Q: What surface does this 64-residue minibinder cover? Its target is a Bacteroidota transcriptional regulator, the AbiEi antitoxin of a type IV toxin-antitoxin system, or possibly one domain of it.

Target: MIEFVMATDFIYRLYRDKRTVFTLQEIGMLTDEPDFTRLRQRIHYFVKKGRLKNLRRGIYSKEEYSPEELACKIYAPSYISLEYVLQKSGVIFQYSSQITAVSYLSRIIEVDGISLQYRKIKNNILYDVTGINRNDSGINIASPERAFLDCLYLNKRITPGSVHNLNKDIIRKMILLYKSETLKKSAEIFF

Starting binder: MSRREWEWFYERMSPKAKKRFDKAAEELEEAGVDVDELLDKQKPYINTSESLLYVIEVMAELAQ

The predicted pose of the binder on its target:
């Protein structure tokens, strides 16, 4: 009786949360289970039952999950930016399923068939939220203008199809956060 | 009593990690920063005890 009630409450607490990807500690918080041994045992049970997935060590998901949440969860802090954002917003015409992000480290990984690329950027840029939507659903994603500047700042070659879709006034203000004369010169080529 | 999500992660820190956190929090408060409001705004970046400690130490560094 008590074991069944606790198991039902455990999975209910996770599934009522709007997030779809969690760290071990987030699951402990959401299910109010401070004992990591019991926590891991309960997680293992639901992974065996197919109600949760273990995507990599310490990272768990619901049966259906958001790859964008995964990208922001594996290495925190991070935000989705660069080619992924530019492609989706029509600034570049290059197709790729790879999710690209900016973070405190540089890494290329594959998780559950999803390719993820992280590019390191210094903390004063990483923690400046200008042009980044950092919502409570666990997805941090740059605007096209922020992604464009991140690309230029990180010396990524861009052959843009539609830079006129970017707001020049926003870029002129936003570029100041990078404190880089080289970036200013690089951006002038396009405007 | 309202409990912020970051407090759960703080409670799981080792004693040494808690001392580092407390030092960074004190530095922020001395700089006039409301630590509770700061950590609430940085919530999207906080998902473990380690990320919480990293966030507050970086924020203390940037405030100087």

A: Binder helix 1 lies against the target around Q25, M29 and P34. Helices 3 and 4 cover target P77, Y127 and R134, and the loop between them meets target T23, E26 and K73. All structures and changes in binding here are computed predictions, not measurements.

Q: What happens with the binder mutations P44->N and M59->Q together?

A: The modelled interface improves, and both are carried forward. Proline rests against target R134, whereas asparagine touches G138 and hydrogen-bonds to N140 and the N135 backbone. Binder Q59 stays against target Y127, as methionine does. The new hydrogen bonds may help, but this step cannot separate the mutations.

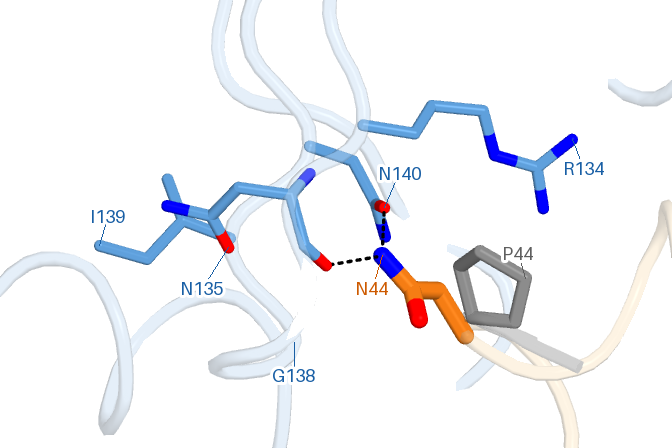
P44->N beside target R134, N135 and N140, with the old side chain gray, the new one orange and target residues blue. Only one of the repeated predictions is pictured each time, with dashes for its possible hydrogen bonds; some don't hold up in repeat predictions, and the text doesn't count them.

Q: What about N47->T in the loop?

A: The modelled interface is comparable to that of the best design so far, so N47 stays. Either residue touches target E26 and K73 and bonds to T23 through its own backbone, which may explain the tolerance.

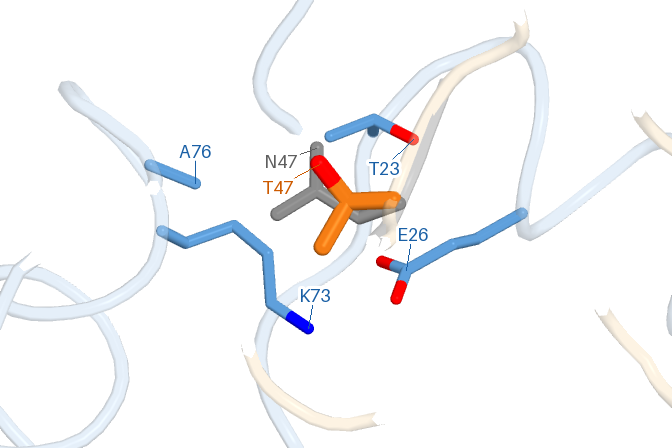
N47->T near target T23, E26 and K73.

Q: How does N44->L fare?

A: The modelled interface deteriorates sharply. Leucine lies against target V129, R134 and N140, and its backbone bonds to N140, but its side chain cannot replace asparagine's hydrogen bonds. Binder K41 also loses its backbone bond to target R134. Nonpolar contact seems a poor substitute here, and N44 remains.

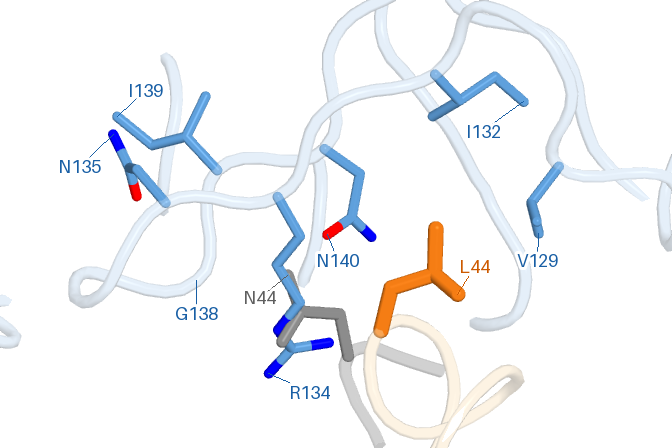
N44->L among target V129, R134, N135 and N140.

Q: And N44->Y?

A: This leaves the modelled interface about level, so it is not kept. Tyrosine gives up the bond to the target's N135 backbone, but rests along R134 and N135, hydrogen-bonds to D136 and makes a backbone bond to N140. Its hydroxyl may compensate by finding another polar partner.

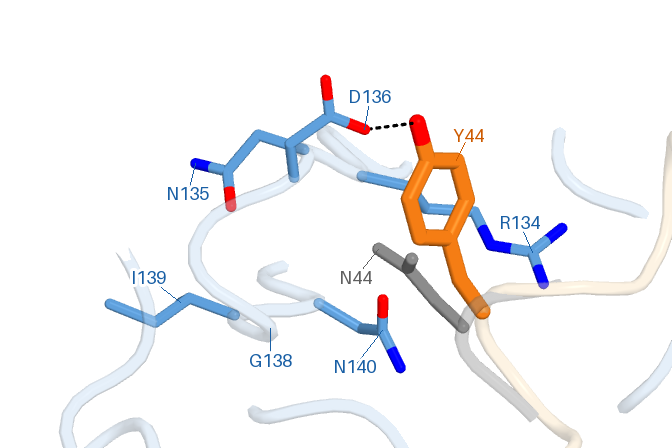
N44->Y with target R134, N135, D136 and N140.

Q: What if a step combines N44->M with Y45->F?

A: The modelled interface deteriorates, and neither is retained. Methionine, like leucine, trades side-chain hydrogen bonds for contact with target V129, R134 and N140. Phenylalanine still touches target P77 and Y127 but lacks tyrosine's bond to the L126 backbone. From this step alone, either loss could be responsible.

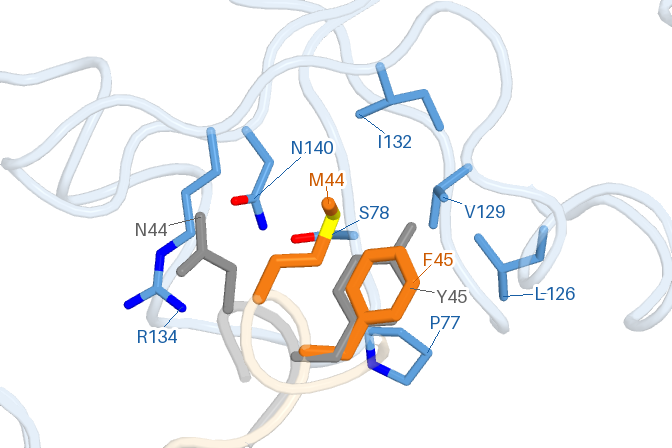
N44->M and Y45->F near target P77, L126, R134 and N140.

Q: What does R12->K do in helix 1?

A: It makes little difference to the modelled interface, and R12 stays. Arginine only grazes target P34, while lysine bonds to that residue's backbone and touches F36. Elsewhere, binder Q42 loses its bond to the target's Y127 backbone, possibly offsetting the gain.

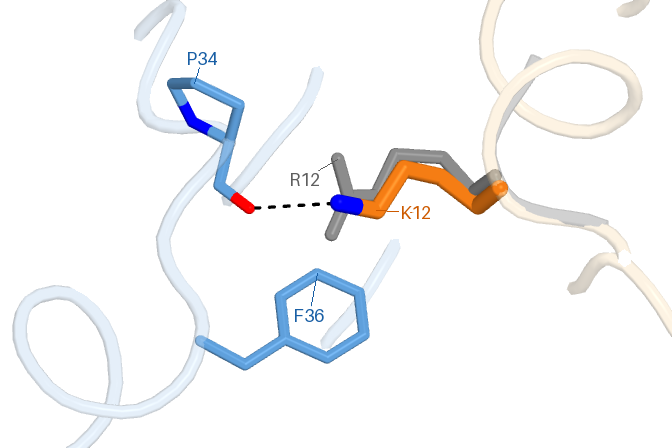
R12->K beside target P34 and F36.

Q: How does N44->T compare?

A: The modelled interface holds steady, so asparagine remains. Threonine loses the bond to target N135 but still touches G138 and hydrogen-bonds to N140. A small polar side chain appears sufficient.

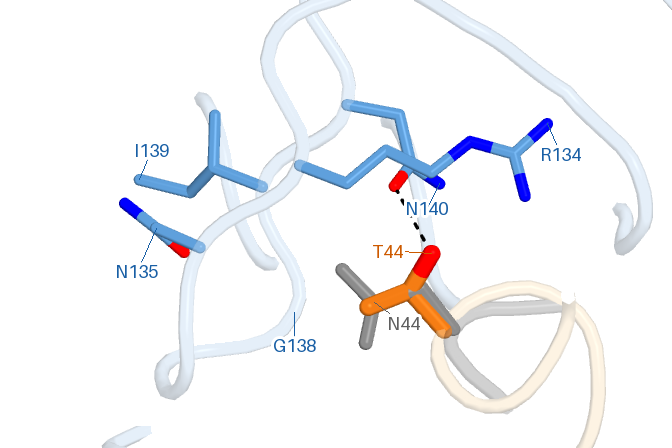
N44->T near target N135, G138 and N140.

Q: What comes of Q42->F in helix 3?

A: With it, the modelled interface improves, and F42 joins the best design so far. Glutamine hydrogen-bonds to target R134 and the Y127 backbone, whereas phenylalanine settles against Y127 and V129. Covering these aromatic and aliphatic groups is plausibly worth more than polar bonds for which water competes.

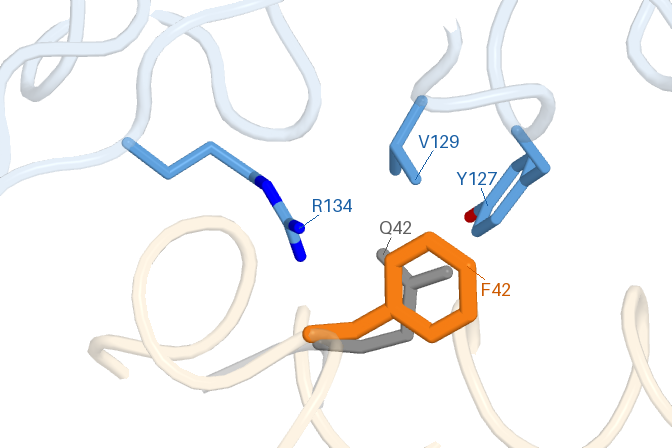
Q42->F with target Y127, V129 and R134.

Q: And Y45->F on its own?

A: The modelled interface is essentially unchanged, and Y45 stays. The ring still meets target P77, S78 and Y127, so the lost bond to the L126 backbone seems dispensable. That points toward methionine as the trouble in the earlier pair, although the binder now also carries F42.

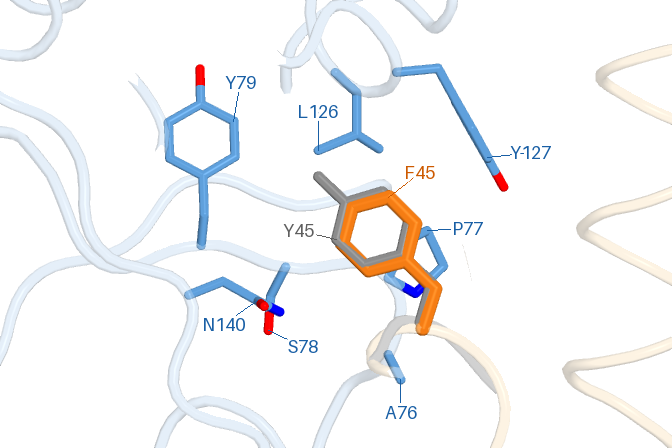
Y45->F among target P77, S78, L126 and Y127.

Q: How does N47->T behave with F42 present?

A: Again the modelled interface hardly shifts, and the mutation is dropped. The backbone bond to target T23 and the contacts with E26 and K73 persist. Binder T48 gains contact with target Q25, to no evident benefit.

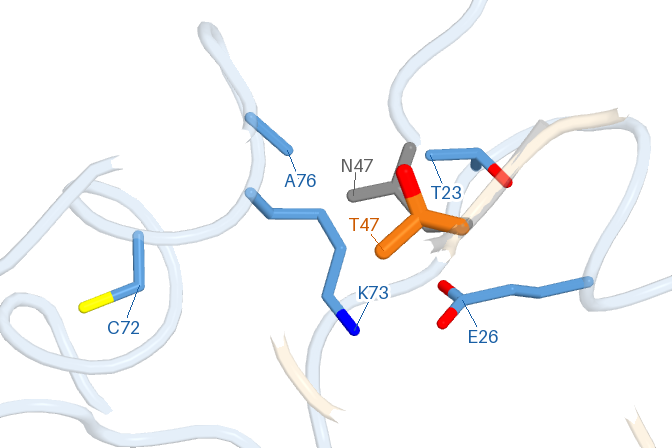
N47->T beside target T23, E26, K73 and A76.

Q: What about N44->H?

A: The modelled interface roughly matches the best design so far, which keeps N44. Histidine preserves the bond to the target's N135 backbone, leans on R134 and bonds to N140 through its own backbone. This fits a preference for side chains that can hydrogen-bond.

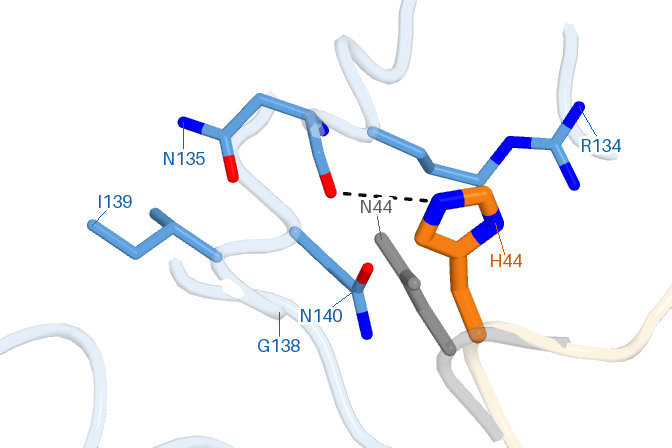
N44->H near target R134, N135 and N140.

Q: And N47->H?

A: No clear change appears in the modelled interface, so N47 remains. Histidine retains the backbone bond to target T23, still touches E26 and K73, and adds a hydrogen bond to E26. The contacts do not explain why that brings no gain.

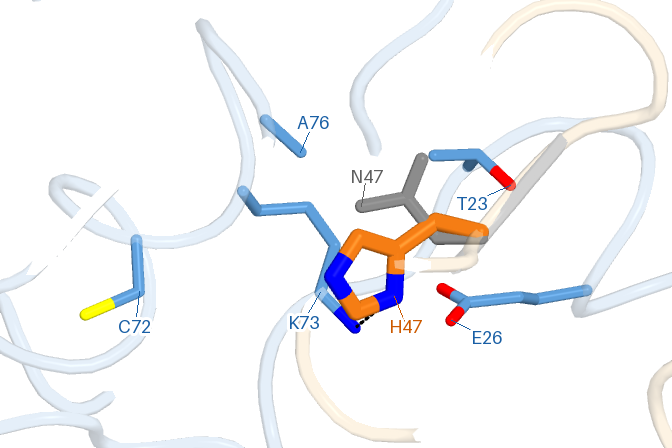
N47->H with target T23, E26 and K73.

Q: What follows from N44->I?

A: Here the modelled interface deteriorates, and isoleucine is discarded. It touches target R134 and N140 without asparagine's hydrogen bonds to N135 and N140. Binder E5 also loses its salt bridge to target R19, but that happens harmlessly with N44->H, so the missing hydrogen bonds are the likelier cause.

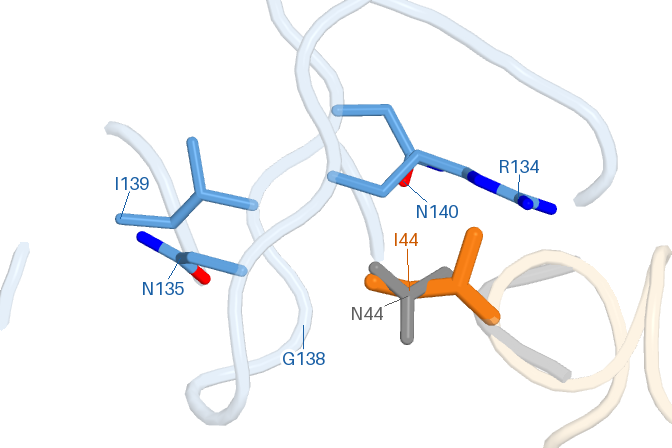
N44->I beside target R134, N135 and N140.

Q: How does Y54->F fare in helix 4?

A: The modelled interface stays much the same, and Y54 is retained. Both rings lie against target P77 and Y104, suggesting that the hydroxyl adds little at this step.

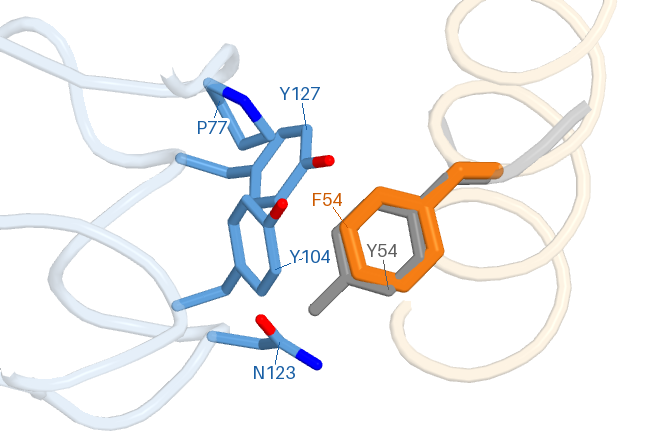
Y54->F among target P77, Y104, N123 and Y127.

Q: What does V55->T do?

A: The modelled interface improves, so T55 is carried forward. Threonine is close to valine in shape and keeps the contact with target Y127, while its hydroxyl adds a hydrogen bond to that residue. This may explain the gain, though binder W8 and N47 also acquire bonds to the backbones of target Q25 and K73, respectively.

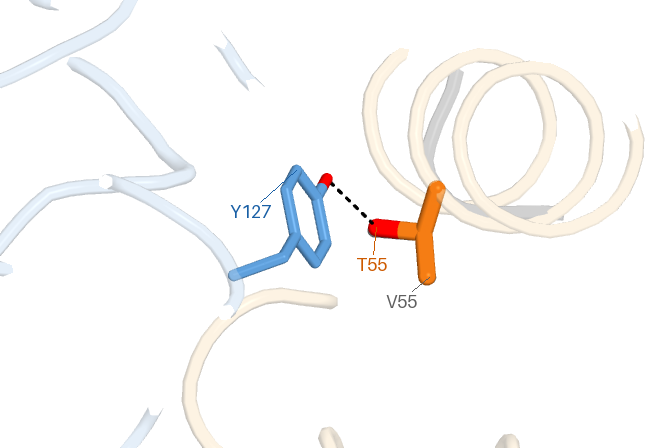
V55->T beside target Y127.

Q: Which design is best overall?

A: It carries Q42->F, P44->N, V55->T and M59->Q. Its modelled interface improves greatly over the start and is predicted with confidence.

Final binder: MSRREWEWFYERMSPKAKKRFDKAAEELEEAGVDVDELLDKFKNYINTSESLLYTIEVQAELAQ

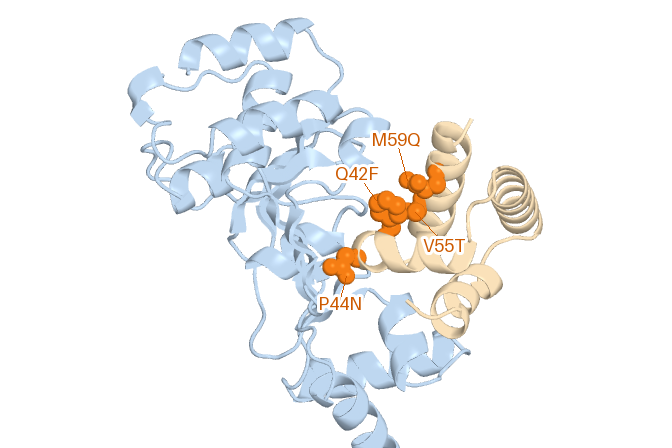
The whole final complex, with the target pale blue, the binder pale orange and side chains that differ from the start as orange spheres.

Q: What does this target want from a binder?

A: The predictions favor surrounding target Y127, with an aromatic ring at binder position 42 that also reaches target V129, and a small hydroxyl-bearing residue at binder 55. At binder 45 and 54, beside target P77, tyrosine and phenylalanine serve about equally. Binder 47 bonds through its backbone and accepts asparagine, threonine or histidine, while 12 accepts arginine or lysine. Binder W8, F9 and S49 cover the region around target Q25 and M29 but are never varied, and the contribution of binder Q59 is never isolated.

At binder 44, the predictions favor a side chain that can hydrogen-bond to the target stretch from N135 to N140: asparagine, with threonine, histidine and tyrosine doing about as well. The residues to avoid there are the nonpolar isoleucine, probably methionine, and above all leucine.